User: The target is a sulfatase from Methanosarcinaceae.

Target sequence: MKVLECSTIDIAPTISRLLKIPMVPPSGRPIPEVENYASERICKRAVIIVVDSLGYSLYRYLSPVMKNLHEFAEKGLLFKCRSPANITSPAIASIFTGYLPEEHHIYSTADIYIETAKNSDNPKLRSIMEWAYRAGMNVAAVIETEGAESFRGRIKDFYGVPNSEDILDYDSRITEYALQSLREKPDILAVHLRTLDRYSHRAETWKEMKKAAKDIDENLEAIFRNAEKGTIFFICGDHAVHGGKKWLKNATHEEIKNHEDNYVALIVGCC

Starting nanobody, numbered sequentially: QVQLQESGGGLVQPGGSLRLSCAASGTISSILRLGWYRQAPGKERELVASISKGGITFYAESVEGRFTISRDNVKNTLYLQMNSLKPEDTAMYYCRDYNGNSWGQGTQVTVSS

Here is the predicted structure of the unmutated complex.
């Protein structure tokens, strides 16, 4: 199987090209393989699902128990995708803006407010969600409460889920809001699932990590089943899992290097 | 909106067992995650256990190994099997789906000699 490569900063400009959103071109570039894939299909809507900590090498070990995502990837595209940040806030900002951390300067949720106060019209702070919204499209975001609040005044439909000690319950709540949003047929929906990341810090065994992966896969299946035909999915890790050597049993030198170099999985498919 | 009603509580001696049931007024097969919560006098409600549509479980550390959550999508019922009960398990127990914004009456579990 040919290994496709890209950067997470390429996701936003790719969606912009596919949905004809008038985004000022960022540092990322549209992904040719995705454009070719979409050209053979009718793709009118996009769903972006960030699976926190879904490293490329880790995905290889988890895909046997993520049967719905694995089947989706086999019918679509799988990329080895470089992430420019190894923590959540700057990594997600790069996915949604198409800029590197040194360009957007977002390293925490608080930085969104600080940088917006400096220049409220700075295009390097404007996510693909806001570009689409300003173009008159329907957009929705379902993420953690503090991150969701940063969309106030920038998009209309955003839903914040508070942090929970039961991260499985948290992702189920994210998923329910995502399903509710899909009934309104948004042009772009953004979702952030966190079970894998939270379990990587808590789990003592590989069995527990596989449990986290199965839970993510159940939530993904629910979203896949409820999306309109003609929806293209971008399912992407934000950074490689912290402590990943614990979970990369019998890994090859290449797999360890891909983990250490912060490669994430990106799966693209149309339903 | 599915309504949930708890039953099966009671008085039990330390080390004993109880099985709680939560009957739903409608189908639960599409509900992504169901859970049991409890509230002891003077304390906040806490999640005890939860179970996903596909059977993936979570247990609070205080009950792991002693309690077993299960769901029967045919009978539209959620269960909590409680073994090796301790006085600190004394609480009002509630079942709830993800979207539940109100609490029902619950079922009282009292562990006392």
């Amino acid at each position: 199987m040919k290994v496709l490569e890209c950067s997470t900063i390429d996701i936003a400009p790719t969606i912009s090209r596919l949905l004809k959103i008038p985004m000022v071109p960022p540092s990322g570039r549209p992904i040719p393989e995705v454009e070719n894939y979409a050209s053979e299909r009718i793709c009118k809507r996009a769903v972006i699902i960030v699976v926190d900590s879904l490293g490329y090498s880790l995905y290889r070990y988890l895909s046997p128990v993520m049967k719905n995502l694995h089947e989706f990837a086999e019918k679509g595209l799988l990329f080895k995708c470089r992430s420019p940040a190894n923590i959540t806030s700057p990594a997600i900002a790069s996915i949604f803006t198409g800029y590197l951390p040194e360009e957007h300067h977002i390293y925490s949720t608080a930085d969104i407010y600080i940088e917006t106060a400096k220049n409220s019209d700075n295009p390097k702070l404007r996510s693909i969600m806001e570009w689409a919204y300003r173009a008159g499209m329907n957009v929705a975001a379902v993420i953690e409460t503090e991150g969701a609040e940063s969309f106030r005044g920038r998009i209309k439909d955003f839903y914040g889920v508070p942090n929970s000690e039961d991260i499985l319950d948290y992702d189920s709540r994210i998923t329910e809001y995502a399903l509710q949003s899909l009934r309104e047929k948004p042009d772009i929906l953004a979702v952030h699932l966190r079970t894998l990341d939270r379990y990587s810090h808590r789990a003592e065994t590989w069995k527990e990590m596989k449990k986290a992966a199965k839970d993510i896969d159940e939530n993904l299946e629910a979203i896949f089943r409820n999306a309109e035909k003609g929806t293209i999915f971008f399912i992407c890790g934000d950074h490689a899992v912290h402590g990943g050597k614990k979970w990369l049993k019998n890994a090859t030198h290449e797999e360890i290097k891909n983990h250490e170099d912060n490669y994430v999985a990106l799966i693209v498919g149309c339903c | 909106q599915v309504q949930l009603q708890e039953s099966g509580g009671g008085l039990v001696q330390p080390g004993g067992s109880l099985r709680l049931s939560c009957a739903a007024s409608g189908t639960i097969s599409s509900i992504l995650r169901l859970g049991w919560y409890r509230q002891a006098p003077g304390k906040e409600r806490e999640l005890v256990a939860s179970i996903s549509k596909g059977g993936i479980t979570f247990y609070a550390e205080s009950v792991e190994g002693r309690f077993t959550i299960s769901r029967d999508n045919v009978k539209n019922t959620l269960y909590l099997q409680m073994n090796s009960l301790k006085p600190e398990d004394t609480a009002m127990y509630y079942c709830r789906d993800y979207n539940g914004n109100s609490w029902g009456q619950g079922t009282q579990v009292t562990v006392s000699s």

Model: All structures and binding outcomes here are computed predictions, not measurements.

User: What happens with lysine in place of the binder's Arg33 and tyrosine in place of Asn99?

Model: The pair is predicted to destabilize the complex greatly, leaving no reliable pose. In the starting design, Arg33 in CDR1 forms a salt bridge with the target's Asp215 and a hydrogen bond with Ser172, while Asn99 in CDR3 only grazes Glu176. Arginine seems to have more to lose, but this design cannot separate the substitutions.

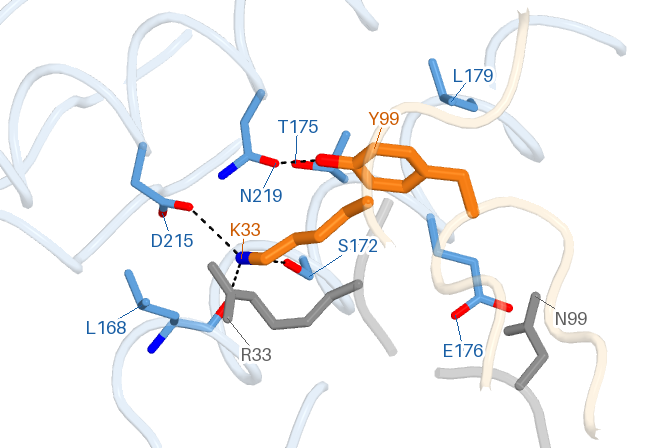
Lysine for Arg33 and tyrosine for Asn99 near the target's Ser172, Glu176 and Asp215, with old side chains gray, new ones orange and target residues blue. In every panel, a dashed line is a polar contact in that particular model; the text goes by what most predictions agree on, which may be fewer bonds.

User: And leucine in place of Phe58?

Model: Strong destabilization is predicted, again without a dependable pose. This CDR2 phenylalanine rests against the target's Asp166, a contact that alone hardly explains so large a loss.

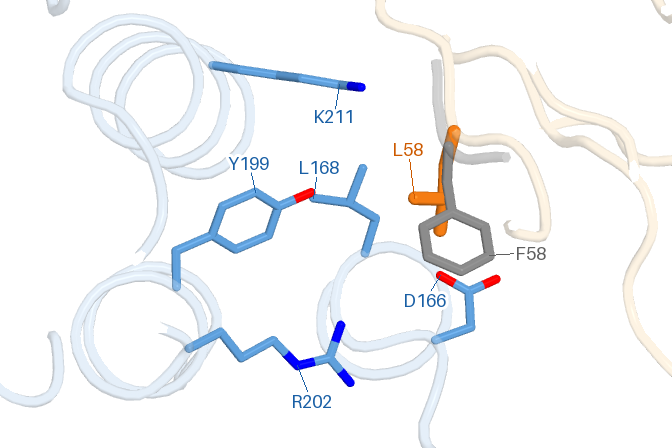
Leucine for Phe58, with the target's Asp166, Leu168, Tyr199 and Lys211.

User: What about leucine in place of Tyr98, with tyrosine in place of Asn99?

Model: Together they are predicted to destabilize the complex severely. Tyr98 in CDR3 lies against the target's Arg173 and Glu176, and after the changes the binder cannot be placed with confidence. Either substitution could be responsible. The starting design remains the incumbent, the best so far.

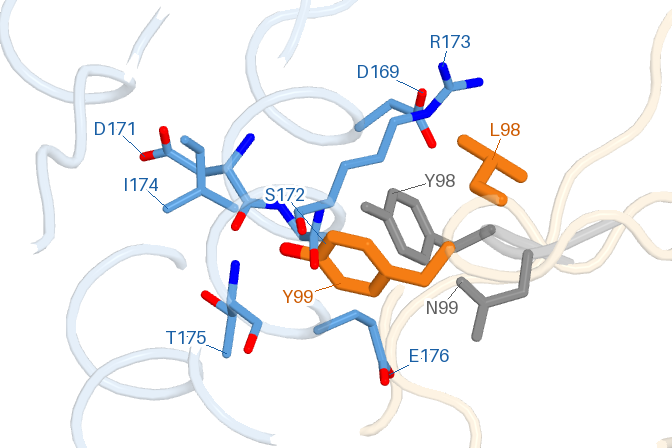
Leucine for Tyr98 and tyrosine for Asn99, overlaid on the earlier pose near the target's Arg173 and Glu176.

User: How does asparagine in place of Gly55 fare?

Model: It is predicted to stabilize the complex greatly, and becomes the incumbent. Gly55 in CDR2 only brushes the target's Glu218, and asparagine makes no lasting contact, but the whole pose shifts. The binder's Leu32 trades the target's Glu176 for Ala222, framework Tyr37 gains a hydrogen bond to Asp166, and Phe58 reaches Leu168. Arg33 loses its Asp169 contact and Ser172 hydrogen bond. The benefit looks indirect, perhaps arising from a changed loop shape.

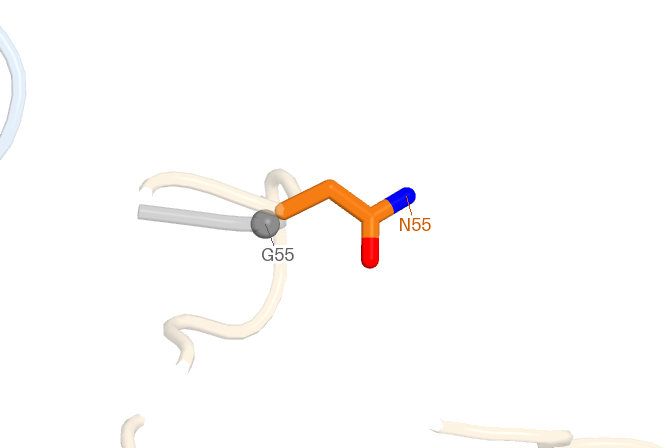
Asparagine for Gly55, with no target residue close enough to be drawn.

User: What does aspartate in place of Phe58 do?

Model: The prediction is that it stabilizes the complex, so it joins Asn55 in the incumbent. In the shifted pose, phenylalanine touches the target's Leu168, Tyr199 and Lys211. Aspartate keeps the Leu168 contact, hydrogen-bonds to Tyr199 and forms salt bridges with Arg202 and Lys211. Pairing with these positive side chains apparently outweighs repulsion from the target's nearby Asp166.

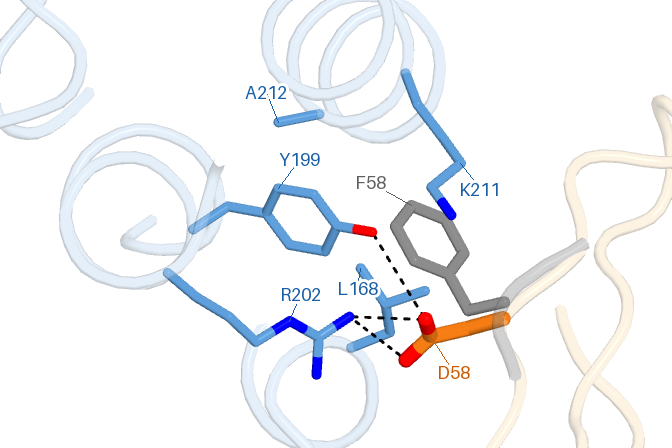
Aspartate for Phe58, with the target's Leu168, Tyr199, Arg202 and Lys211.

User: And serine in place of Tyr98?

Model: Predicted stability is essentially unchanged, and the incumbent stays. Tyrosine now hydrogen-bonds to the target's Asp166 and touches Asp169 and Ser172. The smaller serine keeps Ser172, bonds to Glu176 and uses its backbone to bond to Arg173. The binder's Asp97 and Asn99 also gain hydrogen bonds, but Asp58 loses its bond to Tyr199 and Arg96 its salt bridge with Asp169. The exchanges seem to cancel.

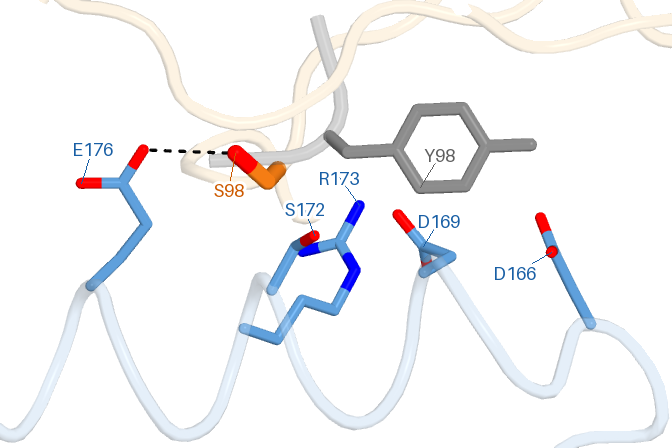
Serine for Tyr98, with the target's Asp166, Ser172, Arg173 and Glu176.

User: What about lysine in place of Asn99?

Model: This design is predicted to destabilize the complex. Asparagine hydrogen-bonds to the backbone of the target's Ser172 and touches Glu176. Lysine keeps only the Glu176 contact, forming no salt bridge despite the opposite charges. A short, neutral amide probably suits this spot better.

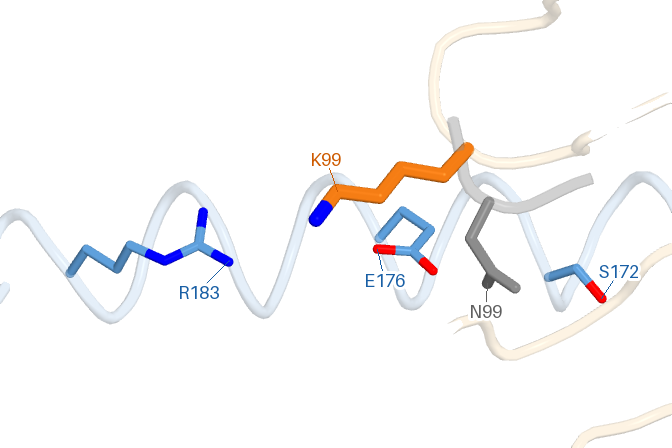
Lysine for Asn99, with the target's Ser172, Glu176 and Arg183.

User: Suppose we put tyrosine in place of Ile31 and phenylalanine in place of Asp58?

Model: A less stable complex is predicted. Neither residue at CDR1 position 31 holds a contact with the target. Phenylalanine touches the target's Leu168 and Tyr199 but gives up aspartate's hydrogen bond and salt bridges. That fits the earlier comparison at position 58, though Tyr31 may also contribute.

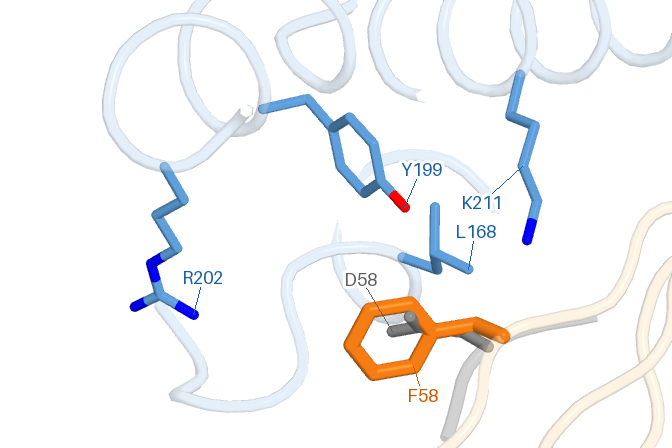
Phenylalanine for Asp58, with the target's Leu168, Tyr199, Arg202 and Lys211.

User: How about tryptophan in place of Thr57?

Model: It is predicted to destabilize the complex sharply. Both residues at this CDR2 position make a backbone hydrogen bond to the target's Lys211, and tryptophan also leans against that lysine. However, the neighboring binder residue Asp58 loses its salt bridge to Lys211. The bulky ring may disrupt that pairing, so an added contact need not be a gain.

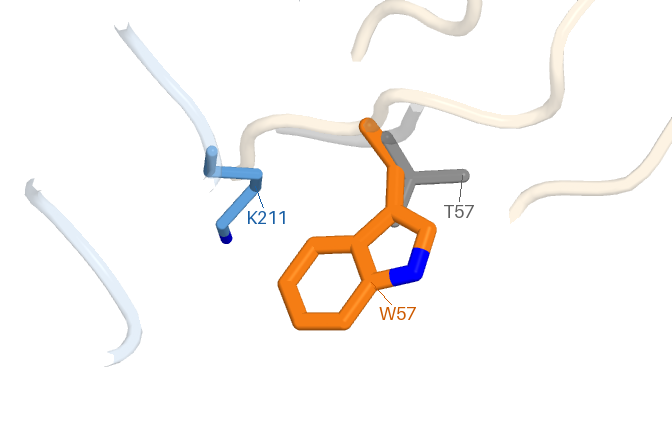
Tryptophan for Thr57, with the target's Lys211.

User: And aspartate in place of Thr57, with methionine in place of Tyr98?

Model: Major destabilization is predicted, and no credible pose emerges. Threonine's bond to the target's Lys211 uses the backbone, so aspartate could in principle keep it, but it puts another negative charge beside the binder's Asp58. Methionine lacks the hydroxyl that lets tyrosine bond to the target's Asp166. Their separate effects are unknown.

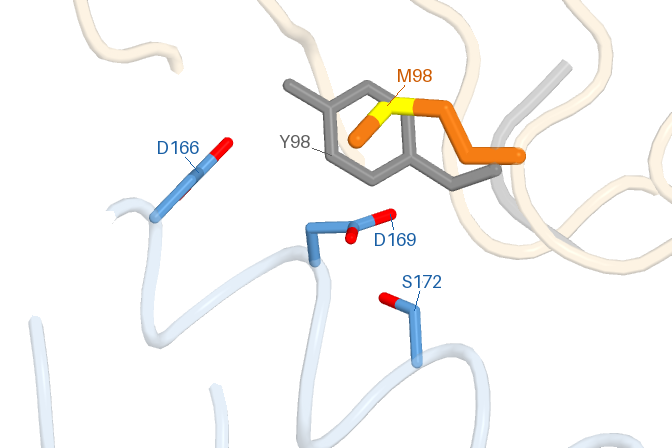
Methionine for Tyr98, with the target's Asp166, Asp169 and Ser172.

User: What does aspartate in place of Leu32 do?

Model: The complex is predicted to be far less stable, with its pose left uncertain. Leucine in CDR1 sits against the target's Thr175 and Ala222. Aspartate would bring a charge to this fairly nonpolar patch, probably shedding water without finding a partner.

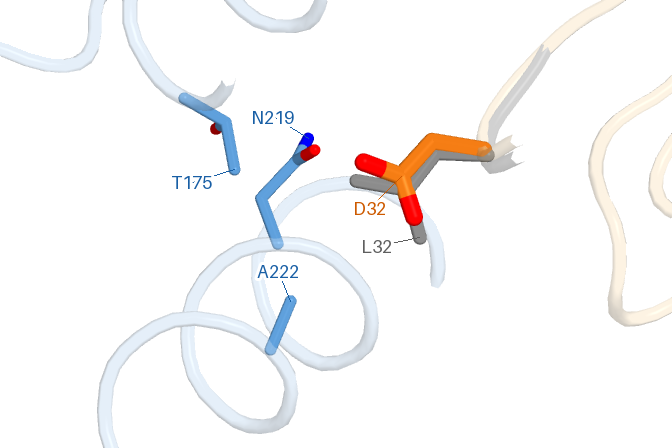
Aspartate for Leu32, overlaid on the earlier pose near the target's Thr175, Asn219 and Ala222.

User: What about lysine in place of Arg33 by itself?

Model: Alone, it is predicted to destabilize the complex greatly, and the binder has no well-defined placement. Arginine touches the target's Leu168 and forms a salt bridge with Asp215. Lysine retains the charge, so arginine's longer reach and flat, multiply hydrogen-bonding tip are probably what matter.

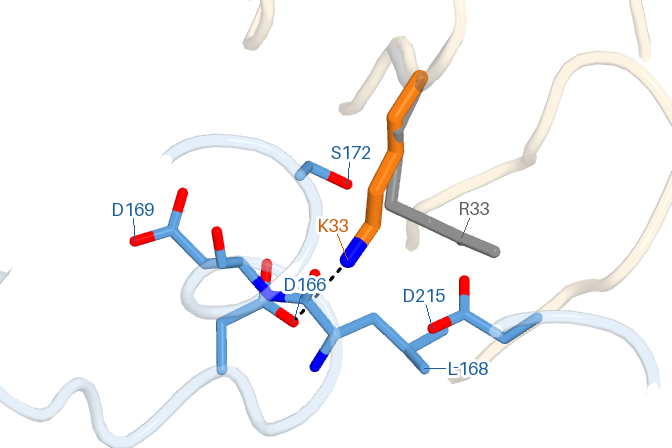
Lysine for Arg33, with the target's Leu168, Ser172 and Asp215.

User: And methionine in place of Leu32, with serine in place of Tyr98?

Model: This pair is predicted to stabilize the complex, and both enter the incumbent. Methionine keeps leucine's contacts with the target's Thr175 and Ala222, extends to Ser172, Glu176 and Asn219, and makes a backbone hydrogen bond to Glu176. Serine again exchanges Asp166 and Asp169 for bonds to Arg173 and Glu176, while the binder's Asp58 loses Tyr199 and Arg202. Since serine alone makes little difference, the long, flexible methionine probably supplies the gain, though it may need serine alongside it.

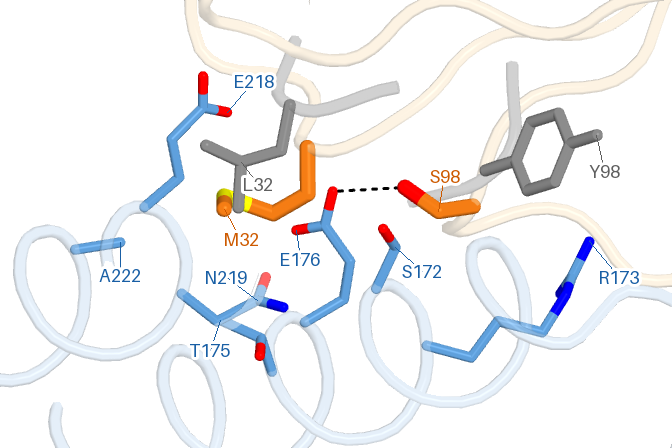
Methionine for Leu32 and serine for Tyr98, with the target's Arg173, Thr175, Glu176, Asn219 and Ala222.

User: What happens with aspartate in place of Arg96 and glutamate in place of Gly100?

Model: They are predicted to destabilize the complex heavily, leaving no trustworthy pose. In CDR3, Arg96 sits near the target's like-charged Arg173, to which Gly100 makes a backbone hydrogen bond. Acidic residues might seem a good match, so these contacts do not explain the result, and neither substitution can be singled out.

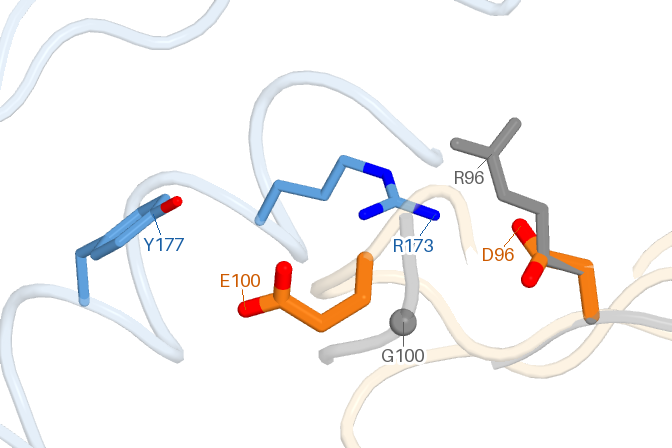
Aspartate for Arg96 and glutamate for Gly100, overlaid on the earlier pose near the target's Arg173 and Tyr177.

User: How does glycine in place of Asp58 fare?

Model: Destabilization is the predicted result. Aspartate touches the target's Leu168 and forms a salt bridge with Lys211, whereas glycine scarcely reaches either. The binder's Tyr37 and Asn101 also lose hydrogen bonds to Asp166 and Arg173. Relieving the repulsion from Asp166 apparently does not repay these losses.

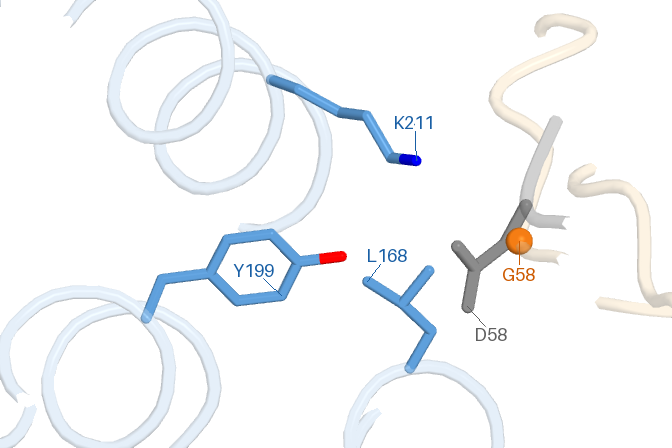
Glycine for Asp58, with the target's Leu168, Tyr199 and Lys211.

User: And glutamine in place of Gly100?

Model: It is predicted neither to stabilize nor to destabilize the complex appreciably, so the incumbent stays. Both residues bond to the target's Arg173 through the backbone, and the new side chain adds no contact.

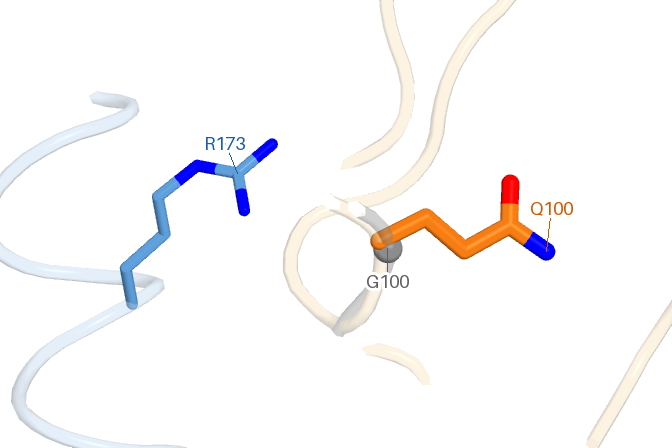
Glutamine for Gly100, with the target's Arg173.

User: Which design is best overall, and what does this target want?

Model: The best carries Met32, Asn55, Asp58 and Ser98. It is predicted to form a far more stable complex than the starting design, with a confidently modelled interface.

Final sequence: QVQLQESGGGLVQPGGSLRLSCAASGTISSIMRLGWYRQAPGKERELVASISKGNITDYAESVEGRFTISRDNVKNTLYLQMNSLKPEDTAMYYCRDSNGNSWGQGTQVTVSS

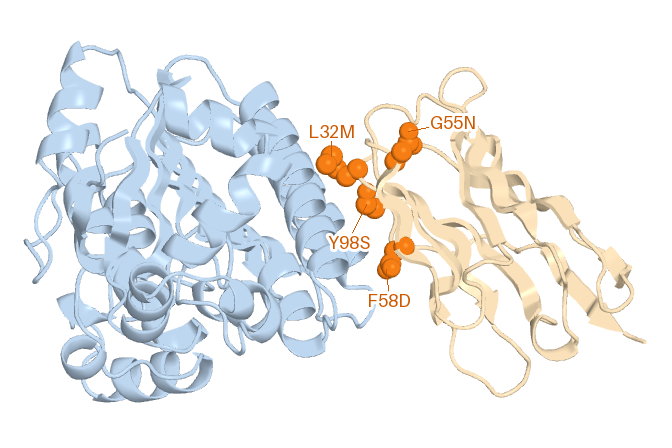
The whole final complex, with the target pale blue, the binder pale orange and side chains that differ from the start as orange spheres.

On this largely helical site, the predictions favor arginine at binder position 33 for the target's Asp215 and aspartate at 58 for Lys211. Position 32 suits a nonpolar side chain against Thr175 and Ala222, best as methionine paired with Ser98. Asparagine is favored over glycine at 55, apparently for its effect on the pose.

Around these, the binder's Ser52 and Gly54 bond to the target's Glu218, Ile56 lies along the helix from Lys211 to Glu218, and Tyr37 bonds to Asp166. CDR3 positions 97 to 101 hydrogen-bond to Arg173 and Glu176, with small polar side chains serving at 98 and 99 and glutamine tolerated at 100.

The predictions argue against aspartate at 32, lysine at 33 or 99, tryptophan at 57, and leucine, phenylalanine or glycine at 58. They also caution against making 96 and 100 acidic together, since a nearby opposite charge on the target does not ensure a more stable complex.